What shapes nanobody binding to a RelE/ParE family toxin

The target is a type II toxin-antitoxin system RelE/ParE family toxin from Xanthomonadaceae.

Target sequence: MAVEWSKQAADERERLFRELDAKNPQAADRQDDAIGTLAGSLDGVASYQRLPDGTHFVPVKGYPVVLLYDRDPATGNATVLDLAPTRSDWKSTA

Starting nanobody, numbered sequentially along the chain: QVQLQESGGGLVQAGGSLRLSCAASGTFGNVIYPGWYRQAPGKERELVASILVSGGKRYADSVKGRFTISRDNAKNTVYLQMNSLKPEDTAVYYCAVTVVIENPEGKPYTYWGQGTQVTVSS

The two are predicted to dock like this:
Amino acid sequence: MAVEWSKQAADERERLFRELDAKNPQAADRQDDAIGTLAGSLDGVASYQRLPDGTHFVPVKGYPVVLLYDRDPATGNATVLDLAPTRSDWKSTA
Amino acid sequence: QVQLQESGGGLVQAGGSLRLSCAASGTFGNVIYPGWYRQAPGKERELVASILVSGGKRYADSVKGRFTISRDNAKNTVYLQMNSLKPEDTAVYYCAVTVVIENPEGKPYTYWGQGTQVTVSS
């Protein structure tokens, strides 16, 4: 089983790193290390929560980032599709 | 809790267009993943389109090239532009929004709208 990164996910990983690095380089390093460690763990048979559209959802424990991936059932290969901050872009209204 | 209000459904002739809207309100969790789903009579609910937080989009094969999902984060709203409509697009369309409930495990929770009917006549 292999773990691949889509271009969009790789680009988002770099963007998250640069954004945090400008504010706190040590925090940026720790977050990126955690992201890489979580992604590397996907080379196993572990299965995470699924969203209604079928993608898998994995929080990066201890950091405000989630990792989204697909797994090819024929090969067992995982593809990281996206990294997203856990904060909502939508504002609470009431 | 998140409340979803769908609008824009109705009756339209084949070849026509509709734009569905789903406005979200309430107290949001950490992450919001909106999508549109549909269910025709006698069939299971199916994904129509979803949009990742980074902006990546997924579409059902049957609607690619005809439907476009988009979101307006300032208005807490997700849209589905439906062009070149066919009678087989007739269904109840549901908005769904997935949030991460604040807890140590960060489990996702999905809120569903009540649905809006889209009917495409020949």

All structures and binding effects here were computed, and none was measured in a laboratory.

Round 1. In the Thr27Arg, Phe28Leu, Leu52Ile variant, the predicted interaction was weakened relative to the starting design, which remained the reference (the best design so far). In CDR1, Phe28 had lain against target Trp90, Lys91 and Ser92, but neither Leu28 nor Arg27 held a steady contact. In CDR2, Ile52 kept target Asp82 but lost Leu68. The pose shifted, and the binder's backbone hydrogen bonds to target Thr93 disappeared. Reduced packing in both loops was a plausible cause.

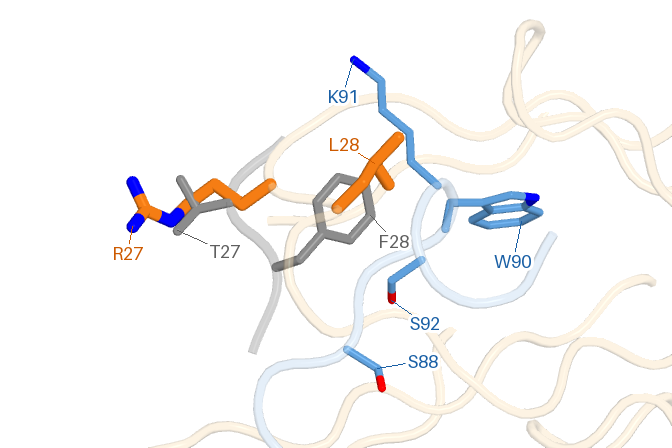
Phe28Leu and Thr27Arg near target Trp90, Lys91 and Ser92, with old side chains gray, new ones orange and target residues blue. Here and below, any dashes link polar atoms that lie close in one sampled model; some don't hold up in repeat predictions, and the text doesn't count them.

Round 2. Ile32Asp with Ser50Gly seemed to hurt predicted binding, and the variant could not be placed reliably on the target. Ile32 in CDR1 had made no steady contact, whereas Ser50 in CDR2 had hydrogen-bonded to target Asp53. Glycine removed that hydroxyl, and aspartate put a charge where a hydrophobic residue had been. Either could have been responsible.

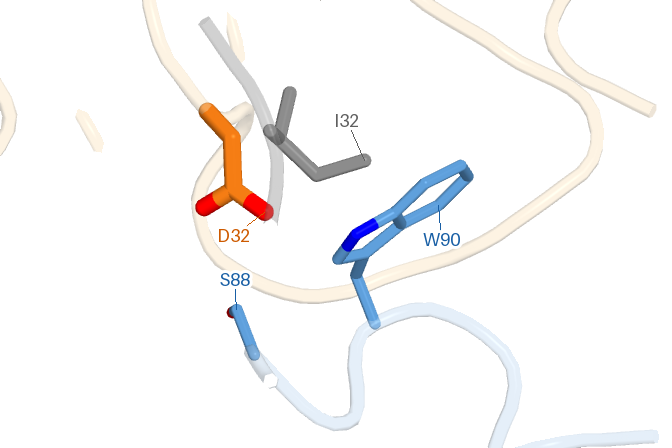
Ile32Asp, shown with target Ser88 and Trp90.

Round 3. With Arg58Tyr and Gly106Arg, the binder was expected to bind far worse, and no dependable pose emerged. Arg58 in CDR2 had formed salt bridges with target Asp53 and Asp70, which a neutral tyrosine could not replace. Gly106 in CDR3 had only grazed target Phe57 and Pro59, a nonpolar surface that probably offered arginine little.

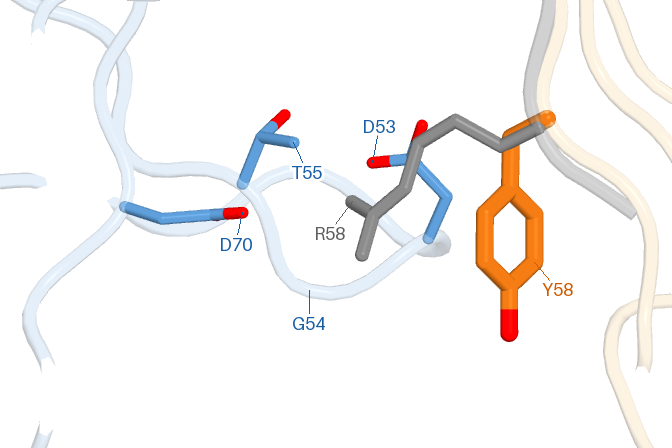
Arg58Tyr overlaid on the reference pose, with target Asp53, Thr55 and Asp70.

Round 4. In the Thr27Ser, Pro34Leu, Glu105Gly variant, the modelled interaction was preserved, and the reference stayed. Leu34 in CDR1 packed against target Trp90, which proline had only brushed. Ser27 lost a faint contact with target Ser92, and Gly105 was as marginal at target Pro59 as glutamate had been. The modest extra packing brought no net benefit.

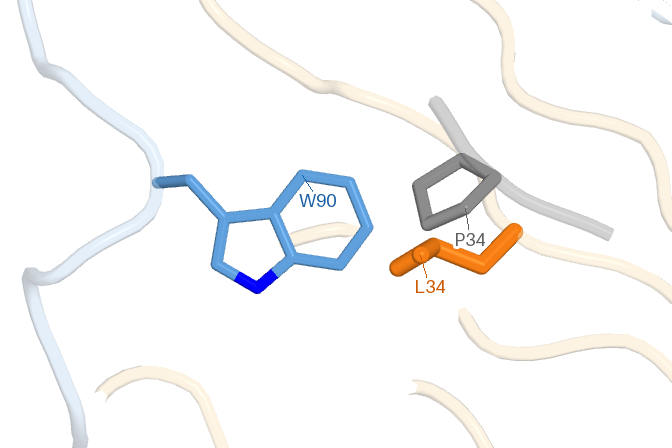
Pro34Leu beside target Trp90.

Round 5. Val53Lys with Lys107Gln seemed not to matter for predicted binding, so neither was kept. Val53 in CDR2 had rested on target Ala84. Lysine retained that contact, reached Pro85, hydrogen-bonded to the Arg87 backbone and formed a salt bridge with Asp89. Gln107 in CDR3 merely skimmed target Gln49. The new polar bonds may have only repaid the cost of shedding water and immobilizing a flexible side chain.

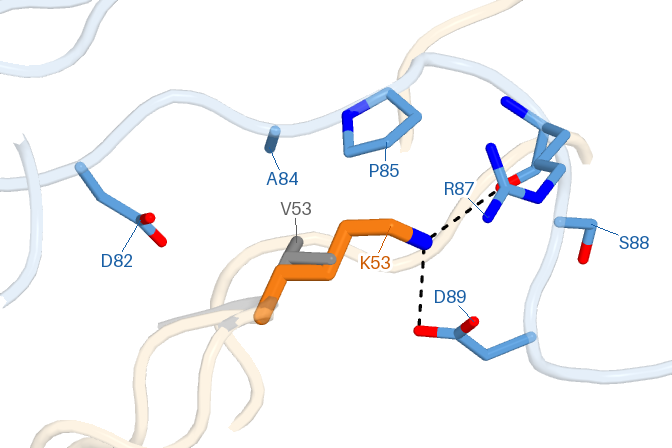
Val53Lys with target Ala84, Pro85, Arg87 and Asp89.

Round 6. Given Ser50Ile and Val53Asn, the binder was predicted to bind far worse, with no trustworthy pose. Isoleucine could not reproduce the hydrogen bond from Ser50 to target Asp53, and asparagine put a short polar group where valine had met target Ala84. Since this was another setback involving Ser50, its hydroxyl became a suspect, though it had not been changed alone.

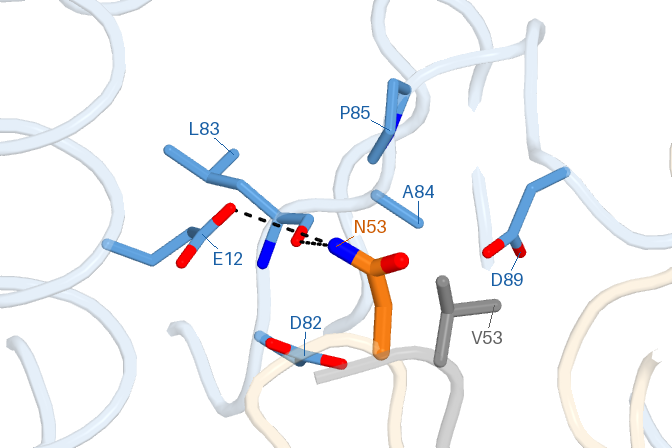
Val53Asn with target Asp82, Ala84 and Pro85.

Round 7. In the Thr27Met, Pro108Tyr, Thr110Ile variant, the computed interaction was weakened. Pro108 in CDR3 had nestled against target Gln49, Leu51 and Phe57, and tyrosine lost Leu51, although binder Thr98 picked it up. Ile110 sat on target Pro52 as threonine had, and Met27 gained target Ala94. These contacts did not clearly explain the decline.

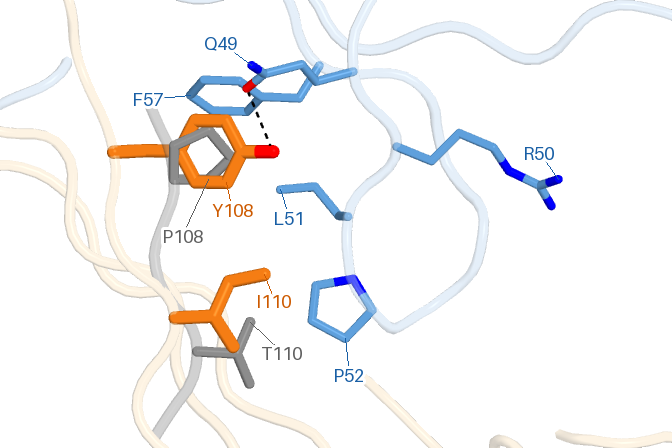
Pro108Tyr and Thr110Ile with target Gln49, Leu51, Pro52 and Phe57.

Round 8. Leu52Ile, Glu105Ile and Gly106Arg together appeared to hurt predicted binding badly, leaving the pose uncertain. Leu52 had packed against target Leu68 and Asp82, while binder positions 105 and 106 had lain at the edge of target Pro59. Ile52 and Arg106 had each appeared in an earlier losing variant, so altered branching at 52 and a bulky charge at 106 were both possible causes.

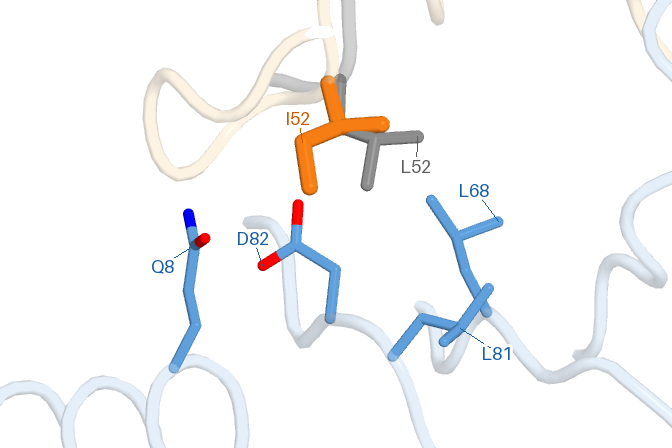
Leu52Ile overlaid on the reference pose, with target Leu68, Leu81 and Asp82.

Round 9. With Gly56Asn and Pro108Thr, the binder was expected to bind about equally well, and the reference was unchanged. Asn56 in CDR2 turned glycine's glancing contact with target Gln8 into packing and a hydrogen bond, but binder Ser54 lost its own bond to Gln8. Thr108 kept target Phe57 while giving up Gln49 and Leu51. Gains and losses may have cancelled.

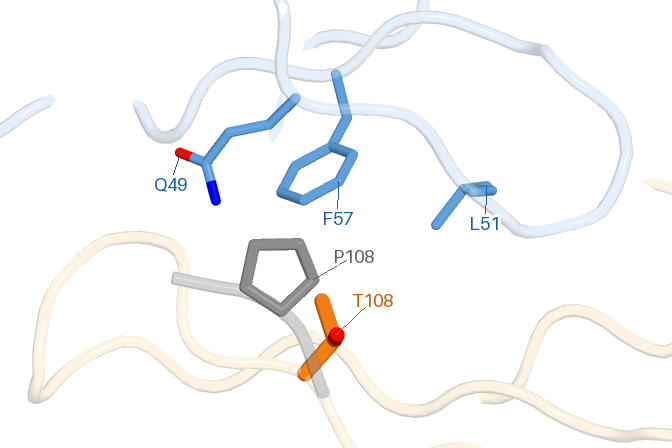
Pro108Thr with target Gln49, Leu51 and Phe57.

Round 10. In the Val31Tyr, Ser50Lys, Ser54Leu variant, the predicted interaction was greatly weakened, and no convincing complex formed. Ser54 had hydrogen-bonded to target Gln8 and Asp82, which leucine's side chain could not do. Lysine might have complemented target Asp53 in charge, but was perhaps too long for the place Ser50 had occupied. Tyr31 added bulk where valine had just reached target Ser88.

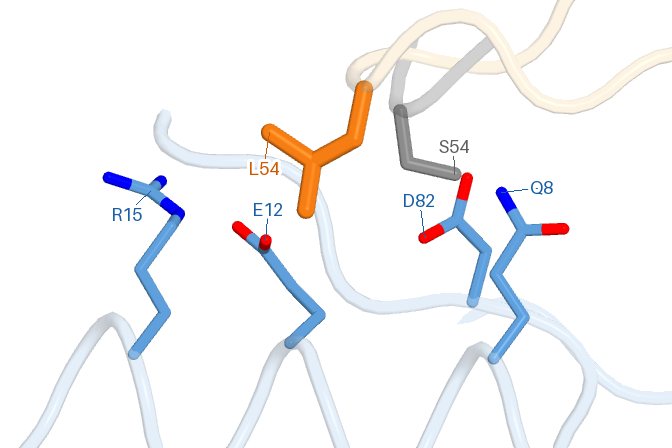
Ser54Leu with target Gln8, Glu12, Arg15 and Asp82.

Round 11. Gly56Arg with Thr110Asp looked very harmful to predicted binding, and the binder found no reliable placement. Gly56 had made only slight contact with target Gln8, and Thr110 in CDR3 had packed against target Pro52. A long cation might have fitted poorly at the first site, and a carboxylate would have been an awkward partner for the proline ring at the second.

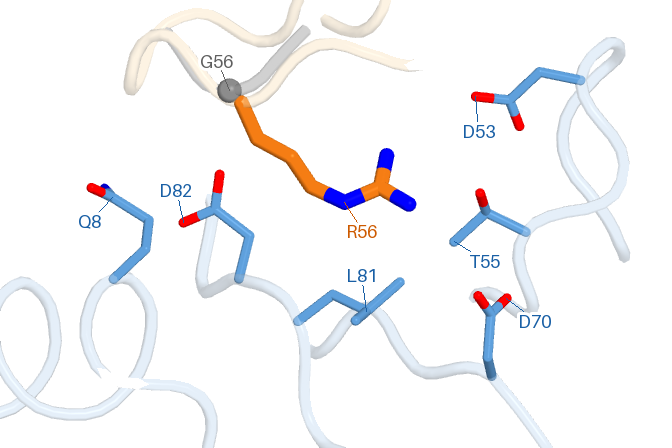
Gly56Arg with target Gln8, Asp70, Leu81 and Asp82.

Round 12. With Gly29Phe and Tyr33Leu, the binder was predicted to bind better, and this variant became the reference. Phe29 packed against target Asp89, where glycine had only skimmed Ser88. Leu33 kept tyrosine's contact with target Leu51 and added Asp53. Binder Asn30 gained a hydrogen bond to the target Ser88 backbone, while binder Gly26 and Phe28 lost their bonds to target Thr93 and Ser92. CDR1 apparently settled into a better fit, though the credit could not be divided.

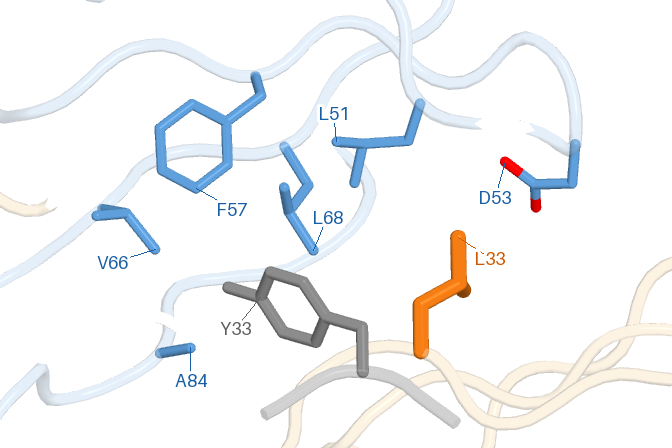
Tyr33Leu with target Leu51, Asp53, Phe57 and Leu68.

Round 13. In the Val100Lys, Glu102Gly variant, the modelled interaction was sharply weakened, with no credible pose. Val100 in CDR3 had packed against target Phe57 and Thr86, while Glu102 had held no steady contact. Burying a charge against the aromatic ring was the likelier problem, although glycine could also have loosened the loop.

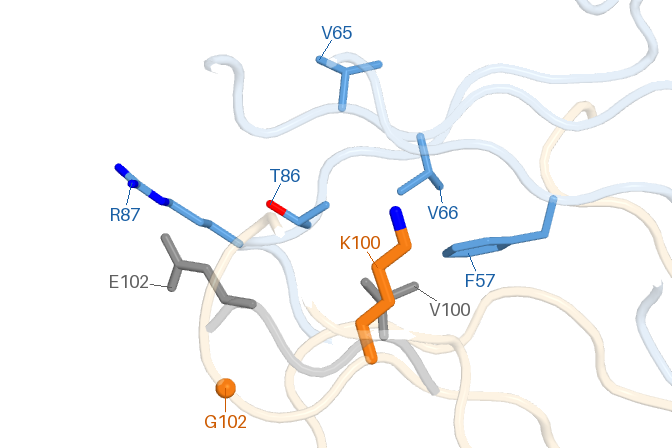
Val100Lys and Glu102Gly overlaid on the reference pose, with target Phe57, Val66, Thr86 and Arg87.

Round 14. Asn30Ser with Ser50Ile seemed to hurt predicted binding. Asn30 had hydrogen-bonded to the backbone of target Thr86, Arg87 and Ser88, which the shorter serine hardly reached. Ile50 still packed against target Asp53 but without serine's hydrogen bond, and binder Arg58 lost its bond to the Asp53 backbone. The earlier CDR1 bonds to target Ser92 and Thr93 returned, but apparently did not compensate.

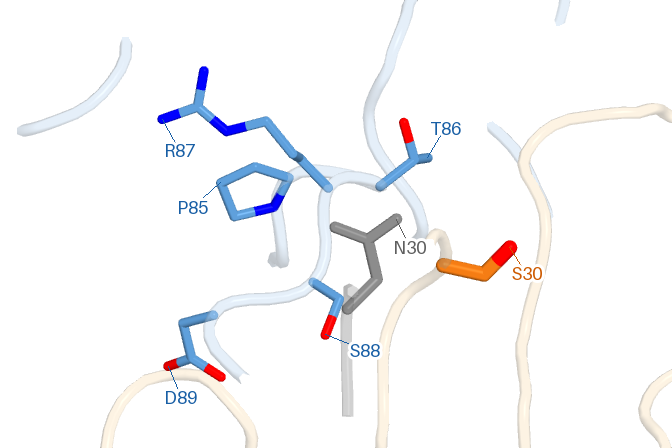
Asn30Ser beside target Thr86, Arg87 and Ser88.

Round 15. Given Phe29Tyr and Leu33Tyr, the binder was expected to bind far worse. Tyr29 lost the packing on target Asp89. Tyr33, the original residue, kept target Leu51 and Asp53, and added Leu68 and a hydrogen bond to Thr55. However, binder Asn30 and Arg58 lost their bonds to the backbone of target Ser88 and Asp53, respectively. The larger ring may have displaced its neighbors, but the contacts did not fully account for so large a drop.

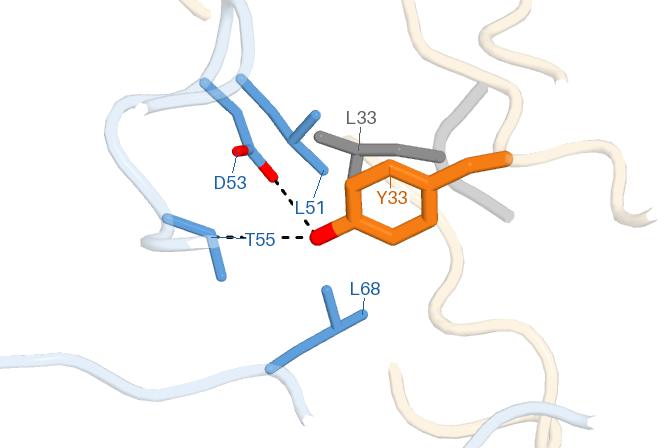
Leu33Tyr with target Leu51, Asp53, Thr55 and Leu68.

Round 16. In the Ser54Asn, Gly106Ile variant, the predicted interaction was strengthened, making it the new reference. Asn54 preserved a hydrogen bond to target Asp82 and added packing against Asp82 and Gln8. Ile106 covered target Phe57, Pro59 and Thr86, where glycine had only grazed Phe57. A hydrophobic side chain plausibly suited this patch better than the arginine tried earlier, though Asn54 may have contributed too.

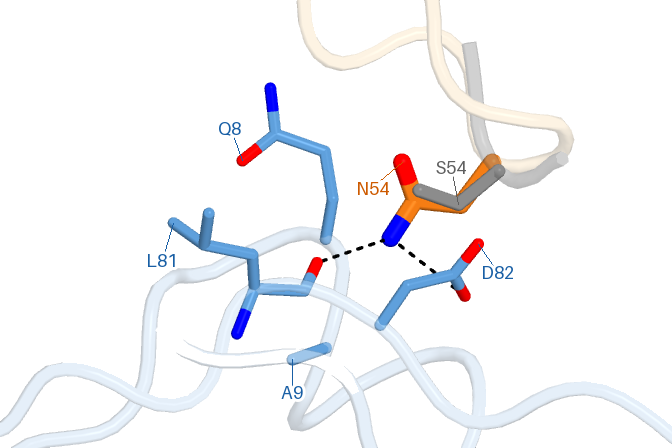
Ser54Asn with target Gln8, Leu81 and Asp82.

Round 17. Arg58Asn with Glu102Tyr appeared to hurt computed binding. Arg58 had paired with target Asp70 and hydrogen-bonded to Thr55 and the Asp53 backbone, whereas the short, neutral asparagine scarcely reached Asp53. Tyr102 exchanged the salt bridge that glutamate made with target Arg87 in this reference for packing and hydrogen bonds at Thr86. As in round 3, losing the positive charge at 58 was a likely cause.

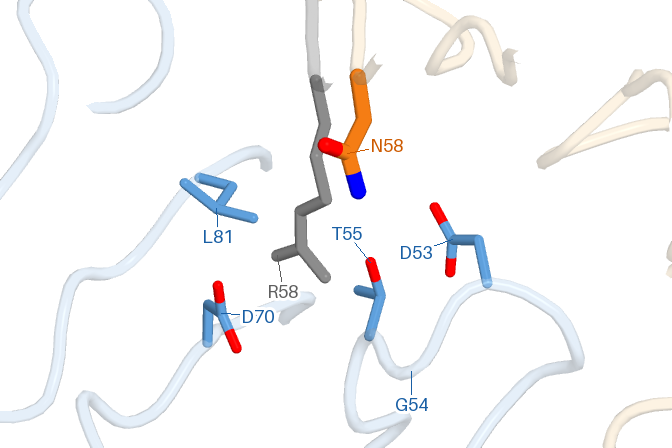
Arg58Asn with target Asp53, Thr55 and Asp70.

Round 18. With Phe29Tyr, Asn30Tyr and Val53Thr, the binder was predicted to bind about as well, so the reference stayed. Tyr30 replaced asparagine's hydrogen bond to the target Pro85 backbone with broad packing from Ala84 to Asp89. Both tyrosines bonded through their backbones to target Ser88, which Phe29 had only brushed. Thr53, like valine, hardly met target Asp82. Wider contact with this loop again gave no net gain, and Tyr29 was evidently tolerable in this setting.

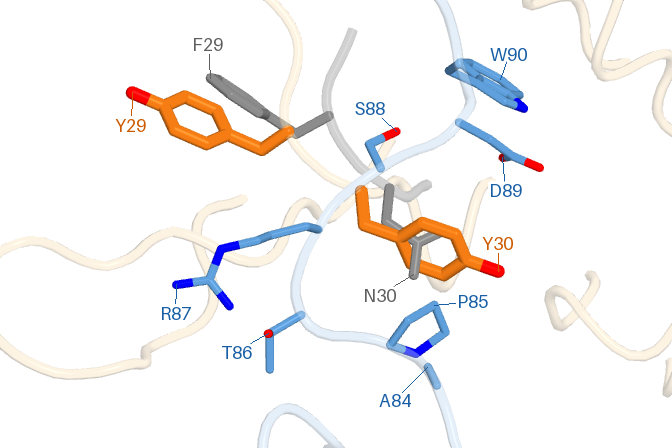
Asn30Tyr and Phe29Tyr along target Ala84 to Trp90.

Round 19. In the Gly56Ile, Arg58Lys, Glu102Val variant, the modelled interaction was strengthened, and it became the reference. Ile56 packed against target Gln8 and Leu81, filling space that glycine had left. Lys58 kept arginine's hydrogen bonds and its salt bridge to target Asp70, and added one to Asp53. Val102 traded the salt bridge with target Arg87 for packing on Thr86. Added nonpolar contact with the charge at 58 intact probably outweighed small losses elsewhere, though no substitution was isolated.

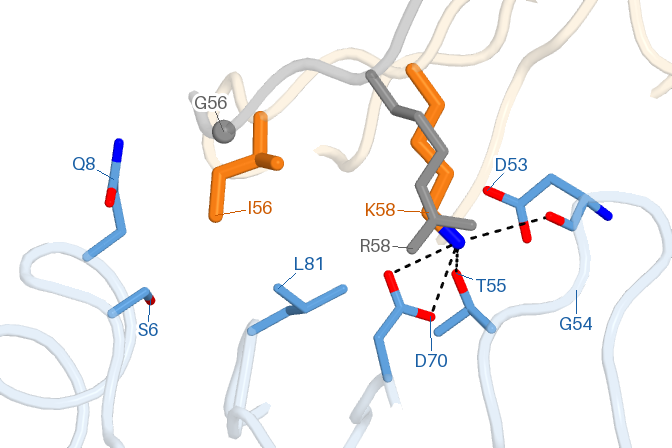
Arg58Lys and Gly56Ile with target Gln8, Asp53, Thr55, Asp70 and Leu81.

The round 19 design was the best overall, with a confidently modelled interface and far better predicted binding than the start. It carried Gly29Phe, Tyr33Leu, Ser54Asn, Gly56Ile, Arg58Lys, Glu102Val and Gly106Ile.

Final sequence: QVQLQESGGGLVQAGGSLRLSCAASGTFFNVILPGWYRQAPGKERELVASILVNGIKKYADSVKGRFTISRDNAKNTVYLQMNSLKPEDTAVYYCAVTVVIVNPEIKPYTYWGQGTQVTVSS

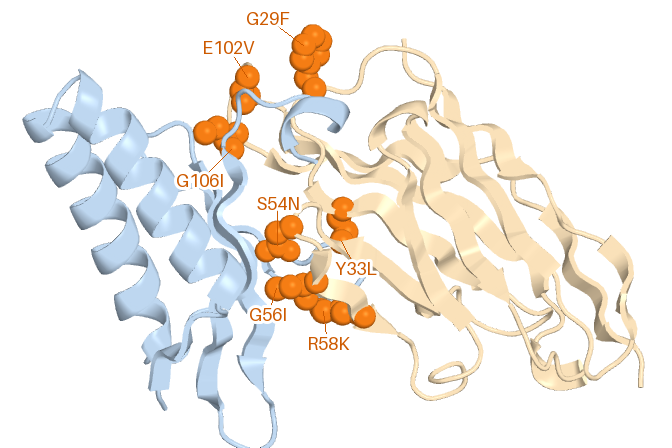
The final complex, with the target pale blue, the binder pale orange and side chains that differ from the start as orange spheres.

Since substitutions always came in groups, the preferences at single positions remained inferences. Around target Asp53 and Asp70, the predictions favored a positive charge at binder position 58 and a small hydrogen-bonding serine at 50, supported by framework Tyr37 and Leu47. At target Asp82 and Gln8 they favored a compact polar residue at 54, such as asparagine. Asn30 suited the backbone of target Thr86 to Ser88, although tyrosine was tolerated.

Elsewhere the predictions mostly favored nonpolar packing: binder Val100, Ile106 and Pro108 around target Phe57, Leu33 on Leu51, Leu52 and Ile56 on Leu81, Phe28 on Trp90, and Thr110 and Trp112 on Pro52. They argued against replacing Ser50, neutralizing position 58, putting isoleucine at 52 or leucine at 54, and introducing charges at 32, 56, 100, 106 or 110. Extra contacts around target Ala84 to Trp90 often changed little, so the predictions favored preserving the polar anchors while filling nearby gaps with moderately sized hydrophobic side chains.